A methionine on one strand of a bacterial glycosidase offers its flexible, sulfur-bearing side chain to all three helices of an 86-residue minibinder. To one side of it, the binder's first helix meets a proline-rich stretch of the target. To the other, the binder's tail reaches among aromatic and charged residues.

Target sequence: MIATPPPPLSSPTAARNGHQPAPPLPGLRSTGRSGSQRIFQKHPLNPLLTPADFPGGRVMYAFNPGAIKVGDEYLMIVDAATLAQPVVFWLARSRDGIQWTVDPEPLDWPAPDHTHAEDCVYDPRITPEPGNPGSYLLMYASSSEATGCRLGLVRTRDFKKFERIGIVSEQGNRNGVLFPEKINGLYARLDRPFGDPNDTCGIWLSYSPDLIYWGRTEPVMSARPGLWDSLKVGAGCVPIRTGKGWLEIYHGVTNTGAGLIYRLGVCLLDLQNPAKVIARGEDAVLWPEHDYELTGRVGNVTFTCNAIVEEPDTDSDQTVRIYYGAADTCIGLAEAKLGDLIDACFTKNPIRLQLVKQ

Starting binder: SSELEELFDEYMEAQKEFNEKKREMHKKGVDNISSEEYEELKSIRKRIVEVFEQMKEVVEDAMENGDIDDEVFPYLYLLFFLLHIR

Here is the predicted structure of the unmutated complex.
Amino acid sequence: MIATPPPPLSSPTAARNGHQPAPPLPGLRSTGRSGSQRIFQKHPLNPLLTPADFPGGRVMYAFNPGAIKVGDEYLMIVDAATLAQPVVFWLARSRDGIQWTVDPEPLDWPAPDHTHAEDCVYDPRITPEPGNPGSYLLMYASSSEATGCRLGLVRTRDFKKFERIGIVSEQGNRNGVLFPEKINGLYARLDRPFGDPNDTCGIWLSYSPDLIYWGRTEPVMSARPGLWDSLKVGAGCVPIRTGKGWLEIYHGVTNTGAGLIYRLGVCLLDLQNPAKVIARGEDAVLWPEHDYELTGRVGNVTFTCNAIVEEPDTDSDQTVRIYYGAADTCIGLAEAKLGDLIDACFTKNPIRLQLVKQ
Amino acid sequence: SSELEELFDEYMEAQKEFNEKKREMHKKGVDNISSEEYEELKSIRKRIVEVFEQMKEVVEDAMENGDIDDEVFPYLYLLFFLLHIR
Repeated sequence: MIATPPPPLSSPTAARNGHQPAPPLPGLRSTGRSGSQRIFQKHPLNPLLTPADFPGGRVMYAFNPGAIKVGDEYLMIVDAATLAQPVVFWLARSRDGIQWTVDPEPLDWPAPDHTHAEDCVYDPRITPEPGNPGSYLLMYASSSEATGCRLGLVRTRDFKKFERIGIVSEQGNRNGVLFPEKINGLYARLDRPFGDPNDTCGIWLSYSPDLIYWGRTEPVMSARPGLWDSLKVGAGCVPIRTGKGWLEIYHGVTNTGAGLIYRLGVCLLDLQNPAKVIARGEDAVLWPEHDYELTGRVGNVTFTCNAIVEEPDTDSDQTVRIYYGAADTCIGLAEAKLGDLIDACFTKNPIRLQLVKQ
Repeated sequence: SSELEELFDEYMEAQKEFNEKKREMHKKGVDNISSEEYEELKSIRKRIVEVFEQMKEVVEDAMENGDIDDEVFPYLYLLFFLLHIR
């Protein structure tokens, strides 16, 4: 079937930023710009947010933010670490999404109780609560030396007071992200269980009637030997509803022998059954290439937690903004057209091995 | 102050310099920025990277020599042992 994709939330007619199909992914670093083949354009003044933007001069790393637009204001919840403290969340605000102001103190995070040990928190995904306008859910990684890494969940209306819902996974899980709508009457999430020798190194789907009990767990996607996401894959952004399915901007990892490389890719998931992958692009759409992405706490990382879909000023296609963590050290902005991201889900890489048949 | 403290201060100062230059360039508008200004911004980023790598080298040498003390340990933790996030 060669149906045109449904229009985005705005006019389907758009001038594209000179994109051509992405080149086949090498198993190796890109040598530089390939502007006519790029889908995401990185902001020329990246990184937009750095440790020096944080008051007190004590933050050494600032990365992997959740980001959302509330009314006309952009908000970012940022992973930040100091010499004295493990990763905690800080809030940053912006009116244009380019120039950011960081709050003077970290977020006043809900205190753990004796049944809920929590030593650090990171990689937050911010989801508008289905059926509850003005309420937001934040799913994040919650680490404790006693219990390992699990998924935490909190609710907020104002990004100042956070109400704890709880720890909502067993030990050994990261990259949890809630769908922005109930699916077949249930809350739905993507996540990535890990820690067993036989783990899938991939994305799973679970459902909940109440945000507390999670079940009906199904595998969604696994790593693909021979491609850029051959070691492991995890959910990145909160999924975006489109006429062709849920667009997921996800991360994948390659082991090069000299280290790991974290890149972003795209896929479309079925609207009624997100465990069904409709299309999965065989090329990455964002990757480390600049010195601030190649070197840092963990070199060769580009990693995202939210995407913001902007309405166009004219008849152009919708712009998708992502704020991505670079080398677990700083934060950049990249932008793409929604239509180009959807098209990228159908990109083939001619050197890919046929491993799905095995 | 110690070598690591001096390097950390240099790291933070270079980050401030980068941010100040970036804000000046942003006020001009991205379309009005010269290639020389972009190269200056890139030069500051290279200094940030160089200082960060120097901190890693100092800590790595301390690890190899068994010289982990109260001065080195916070940097060891931040640079090498937040691995469970990944």

Every structure and binding effect described here comes from prediction, and none from measurement. Each candidate applies one or more swaps to the incumbent, the best design so far, and is compared with it.

## Candidate 1: Lys22Arg

Against the target, Lys22Arg makes for a far better binder in the prediction. The lysine, on the first helix, already rests on target Leu45 and hydrogen-bonds to the backbone of Pro47 and Leu48. Arginine keeps all of this, packs against target Leu48 and adds a salt bridge to Asp53. Its broad guanidinium group probably succeeds by serving backbone carbonyls and a carboxylate at once. The swap is carried forward.

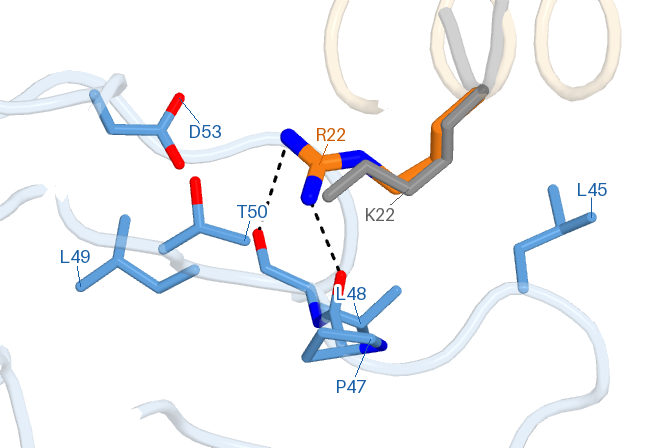
Lys22Arg beside target Leu45, Pro47, Leu48 and Asp53, with the old side chain gray, the new one orange and target residues blue. Here and below, any dashes link polar atoms that lie close in one sampled model; only those that persist from model to model count as bonds in the text.

## Candidate 2: Arg22Tyr

With Arg22Tyr, predicted affinity is greatly diminished versus the incumbent. The variant cannot be placed on the target with confidence, so its contacts are unknown. A rigid, neutral ring presumably cannot replace arginine's salt bridge to target Asp53 and its paired backbone hydrogen bonds. Arginine stays.

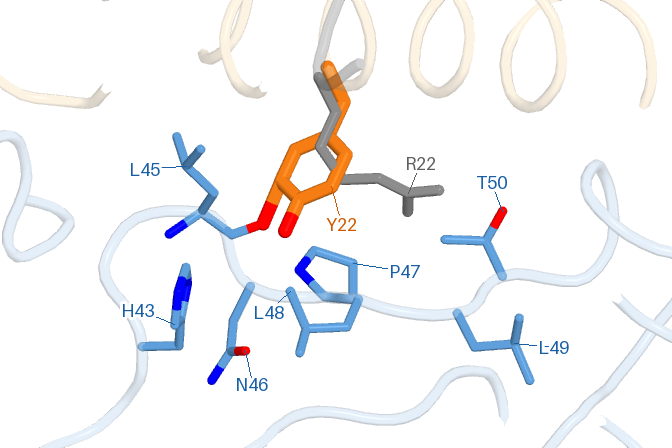
Arg22Tyr with target Leu45, Asn46, Pro47 and Leu48.

## Candidate 3: Lys16Ile

The modelled interaction between the target and the Lys16Ile variant is essentially unaffected. Both side chains only graze target Ala52 from the first helix, so a hydrophobic group appears to find little to cover here. The incumbent stands.

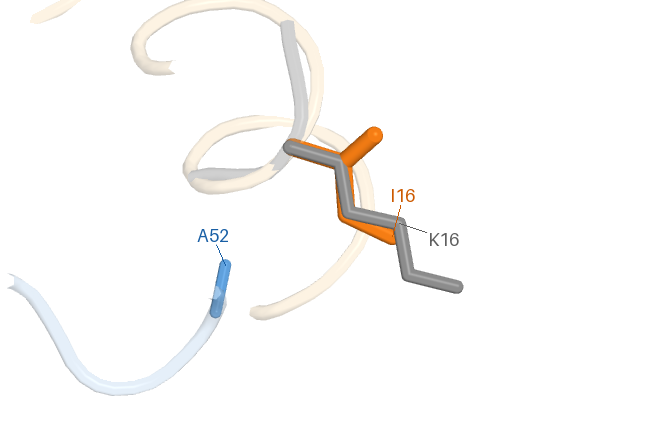
Lys16Ile near target Ala52.

## Candidate 4: Tyr77Phe

On this prediction, Tyr77Phe would make binding little different. The tyrosine, on the third helix, just brushes target Pro86, and phenylalanine has no lasting contact. The hydroxyl seems to do no work at the interface, and the swap is not kept.

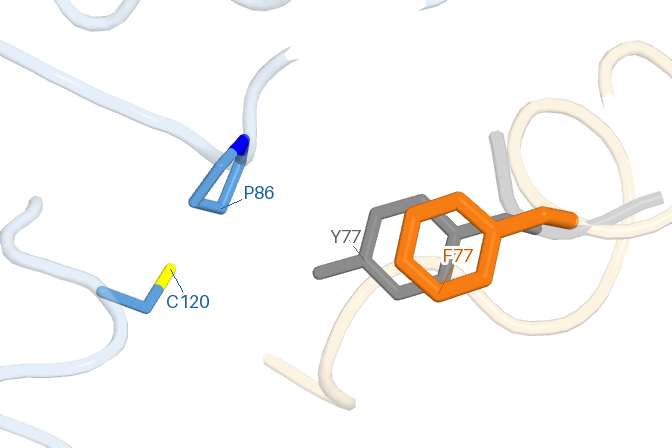
Tyr77Phe with target Pro86 and Cys120.

## Candidate 5: Met12Phe/Ile85Met

With Met12Phe/Ile85Met in place, the binder is expected to bind much as before. On the first helix, phenylalanine retains methionine's packing on target Ala52 and Gly57 but loses Pro51. In the tail, isoleucine's contact with target Tyr122 and its backbone hydrogen bond to Arg174 give way to simple packing on Arg174. The contacts are rearranged without evident profit, and neither swap is retained.

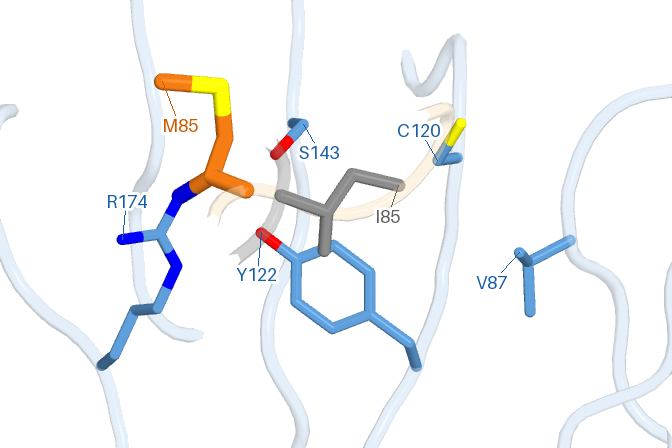
Ile85Met with target Val87, Tyr122 and Arg174.

## Candidate 6: Tyr11His

Tyr11His leaves the binder's predicted hold on the target about as it was. This first-helix tyrosine lies against the target's central methionine, Met60, and hydrogen-bonds to its backbone, whereas the shorter histidine makes no steady contact. Binder Gln15 gains packing on target Pro51 and a hydrogen bond to the Ala52 backbone, which may compensate. The incumbent keeps its tyrosine.

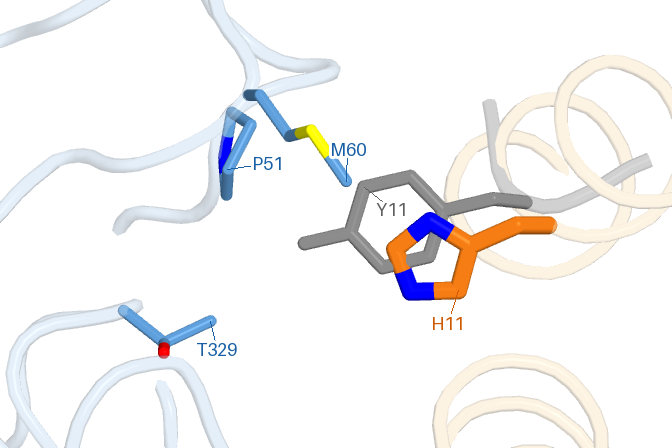
Tyr11His with target Pro51, Met60 and Thr329.

## Candidate 7: Arg23His/His26Tyr

Against the target, Arg23His/His26Tyr makes for a practically unchanged binder in the model. On the first helix, position 23 gives up its salt bridge to target Asp53. Position 26 stays against target Ile98 and Gln99 and gains a hydrogen bond to Asp96. The loss and gain may cancel, or both may be small. Neither swap goes forward.

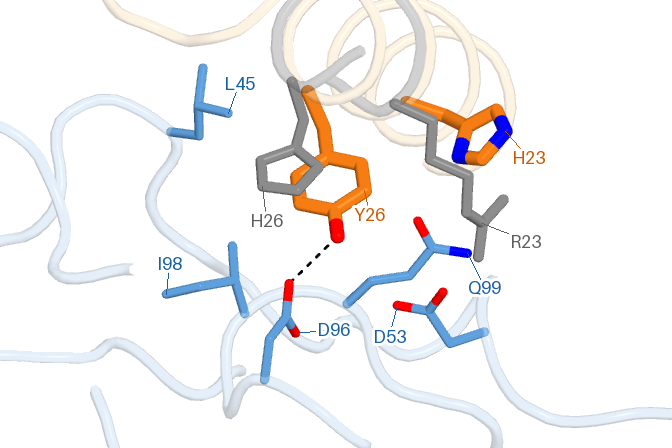
Arg23His/His26Tyr with target Asp53, Asp96, Ile98 and Gln99.

## Candidate 8: Arg23Gln/Tyr38Phe

With Arg23Gln/Tyr38Phe, the incumbent's predicted affinity is roughly retained. Glutamine forfeits the salt bridge to target Asp53. On the second helix, phenylalanine keeps only target Pro44, where tyrosine also reaches Leu25 and Leu45. Binder Arg23 has now been replaced twice without clear cost, perhaps because binder Arg22 pairs with the same aspartate. The incumbent remains.

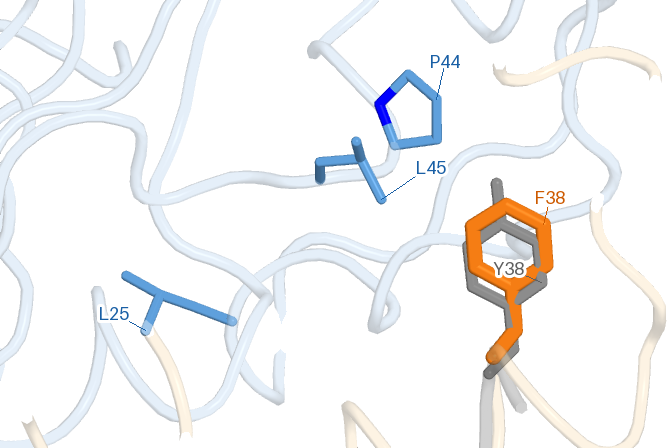
Tyr38Phe with target Leu25, Pro44 and Leu45.

## Candidate 9: Leu82Phe/Arg86Leu

The computed interaction between the target and the Leu82Phe/Arg86Leu variant is largely unaffected. In the tail, phenylalanine preserves leucine's packing on target Val87 and Arg297 and adds a backbone hydrogen bond to the latter. At the terminus, leucine merely leans on target Lys232, surrendering arginine's salt bridge to Asp328, its backbone hydrogen bond and its packing on Tyr262 and nearby residues. It also removes a positive charge from beside target Arg297, a relief that could offset those losses. The pair is set aside.

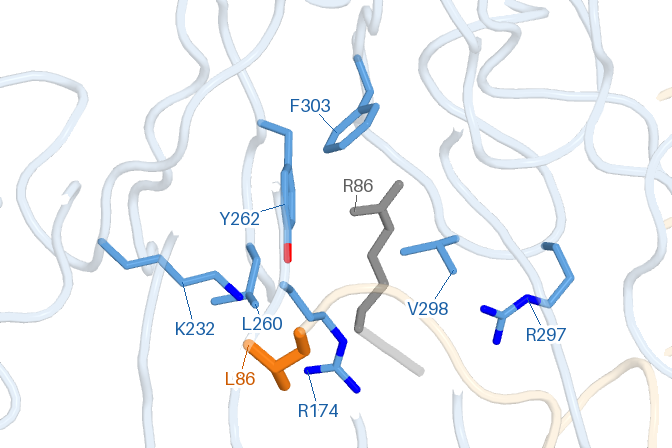
Arg86Leu with target Lys232, Tyr262, Arg297 and Phe303.

## Candidate 10: Tyr11Val/Arg22His

On this prediction, Tyr11Val/Arg22His would make binding far weaker. Valine loses tyrosine's contacts with target Met60. Histidine hydrogen-bonds to the backbone of target Leu45 and Pro47, but lacks arginine's packing and its salt bridge to Asp53. The binder shifts, and its Met12 comes away from target Pro51, Ala52 and Gly57. The earlier single swaps point to position 22 as the likelier cause, although this pair does not isolate it. Both swaps are dropped.

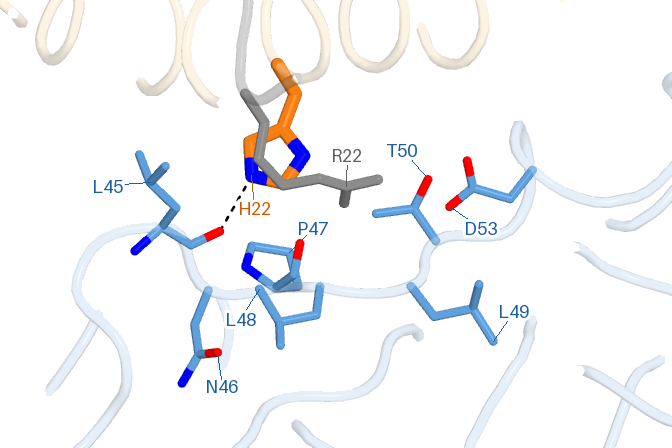
Arg22His with target Leu45, Pro47, Leu48 and Asp53.

## Candidate 11: Gln15Arg/Leu82Ile

Once Gln15Arg/Leu82Ile is introduced, the binder is predicted to bind about as before. On the first helix, position 15 moves its packing from target Ala52 to Pro51. In the tail, isoleucine fails to sustain leucine's contacts with target Val87 and Arg297. The contacts do not explain why this loss goes unpunished. The incumbent is unchanged.

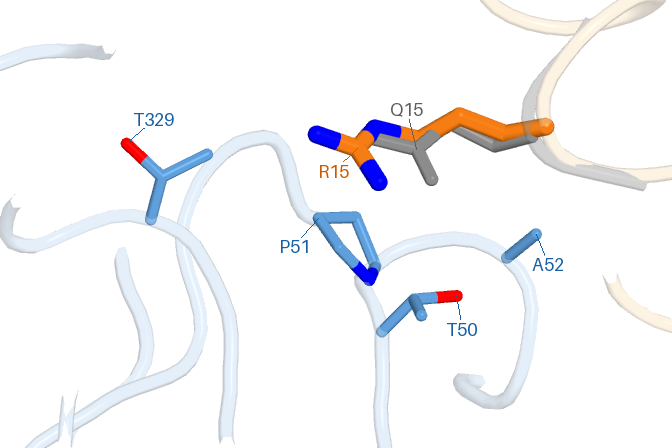
Gln15Arg with target Thr50, Pro51 and Ala52.

## Candidate 12: Asp31Glu

Asp31Glu leaves the modelled hold on the target much as it was. The aspartate, in the loop after the first helix, scarcely reaches target Leu25, and glutamate finds no stable partner. Lengthening a peripheral acid apparently matters little, and the swap is not adopted.

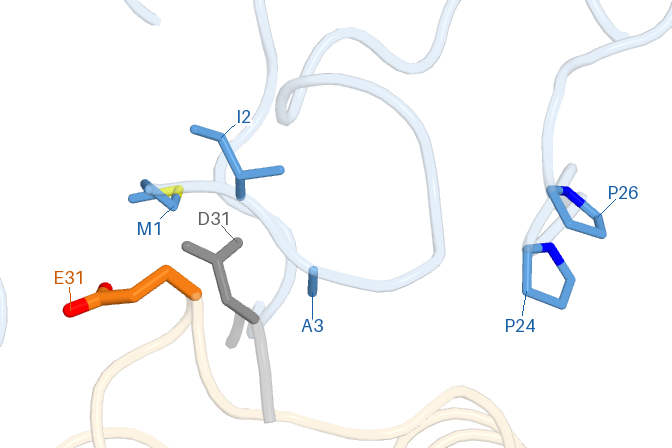
Asp31Glu with target Met1, Ile2, Pro24 and Pro26.

## Candidate 13: Val49Ser/Leu82Met

Against the target, Val49Ser/Leu82Met makes for a better predicted binder. On the second helix, serine exchanges valine's packing on target Asp291 and Thr295 for a hydrogen bond to Thr295, a plausible match for this polar patch. In the tail, methionine keeps target Val87, extends to Pro86 and Cys120, and trades packing on Arg297 for a backbone hydrogen bond. Its unbranched chain may follow this nonpolar surface more closely than leucine, isoleucine or phenylalanine can.

Binder Lys56 also gains hydrogen bonds to the backbone of target Gly296 and Arg297. Neither swap can be credited alone, and both enter the new incumbent.

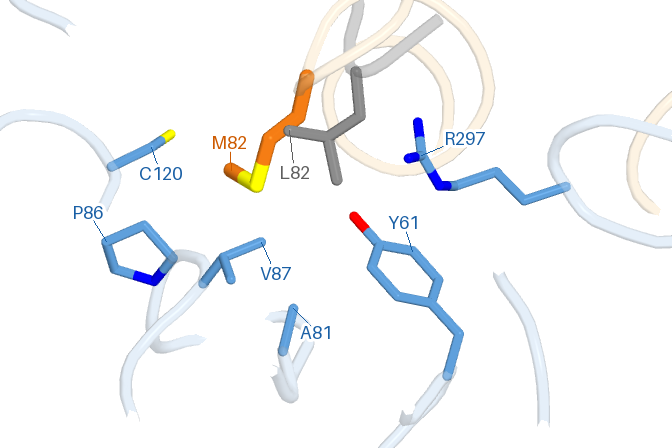
Leu82Met with target Pro86, Val87, Cys120 and Arg297.

## Candidate 14: Lys16Arg

With Lys16Arg, computed affinity stays near that of the new incumbent. Arginine, like lysine, only skims target Ala52. The exchange that helps at binder position 22 finds no comparable partners here, which suggests that its value depends on the surroundings. Lysine is kept.

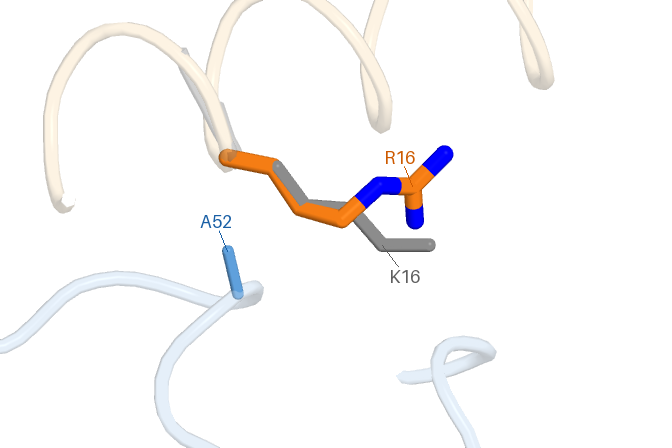
Lys16Arg near target Ala52.

## Candidate 15: Leu78Ala/Leu79Met

The predicted interaction between the target and the Leu78Ala/Leu79Met variant is about the same. On the third helix, alanine gives up packing on target Met60, Tyr61 and Thr82, but retains target Leu83 and the backbone hydrogen bond to Tyr61. Position 79 touches Met60 with either side chain. New contacts elsewhere, including binder Phe52 on target Tyr61, may make up the difference. Neither swap is carried forward.

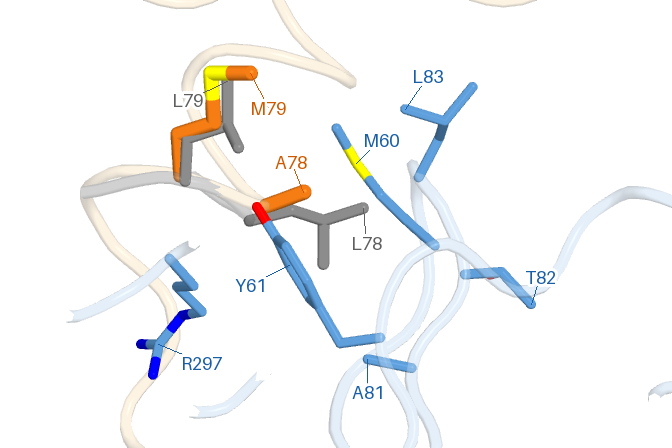
Leu78Ala/Leu79Met with target Met60, Tyr61, Thr82 and Leu83.

## Candidate 16: Tyr75Phe/Arg86Asn

On this prediction, Tyr75Phe/Arg86Asn would make binding weaker. On the third helix, phenylalanine keeps target Leu83 but loses Met60. The incumbent's terminal arginine now forms salt bridges to both target Asp123 and Asp328. Asparagine has neither, though it hydrogen-bonds to target Arg192 and packs against Tyr262 and Phe303. Binder Met82 also leaves target Pro86 and Cys120 for Tyr61 and Arg297.

Lost charge alone is an incomplete explanation, since neutral leucine is tolerated at the terminus in candidate 9. The arginine may matter more in this incumbent, or the cost may lie in the altered packing. The pair is rejected.

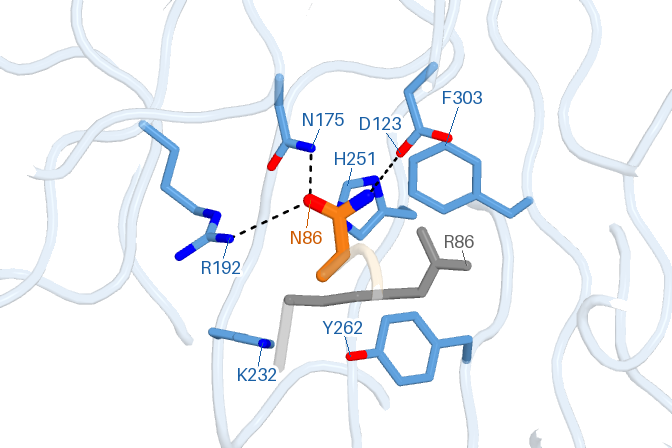
Arg86Asn with target Asp123, Arg192, Tyr262 and Phe303.

## What the target asks of a binder

The best design overall is candidate 13, which carries Lys22Arg/Val49Ser/Leu82Met and is predicted to bind far better than the starting binder.

Final binder: SSELEELFDEYMEAQKEFNEKRREMHKKGVDNISSEEYEELKSIRKRISEVFEQMKEVVEDAMENGDIDDEVFPYLYLLFFMLHIR

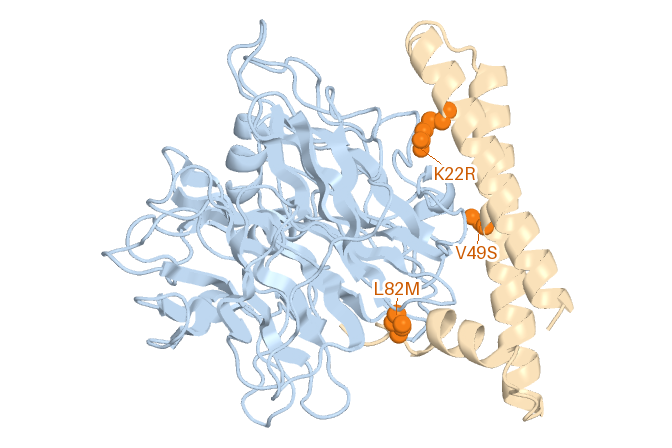
The whole final complex, with the target pale blue, the binder pale orange and the side chains from Lys22Arg/Val49Ser/Leu82Met as orange spheres.

The predictions most clearly favor arginine at binder position 22, where one side chain packs on target Leu45 and Leu48, donates hydrogen bonds to the loop backbone and pairs with Asp53. They also favor, as a pair, a small hydroxyl-bearing residue at position 49 facing target Thr295 and a flexible hydrophobic one at position 82 against target Pro86, Val87 and Cys120.

Around target Met60, the favored design keeps a cluster of aromatic and aliphatic side chains at binder positions 8, 11, 75, 78 and 79, although some of these contacts can be shed without clear predicted cost. Binder Tyr75 and Arg86 are best retained together, the latter within reach of target Asp123 and Asp328.

The changes to avoid, on these predictions, are a ring in place of binder Arg22 and the joint replacement of Tyr75 and Arg86 by phenylalanine and asparagine. The swaps tried at binder positions 16, 31 and 77, which hardly meet the target, offer no predicted gain.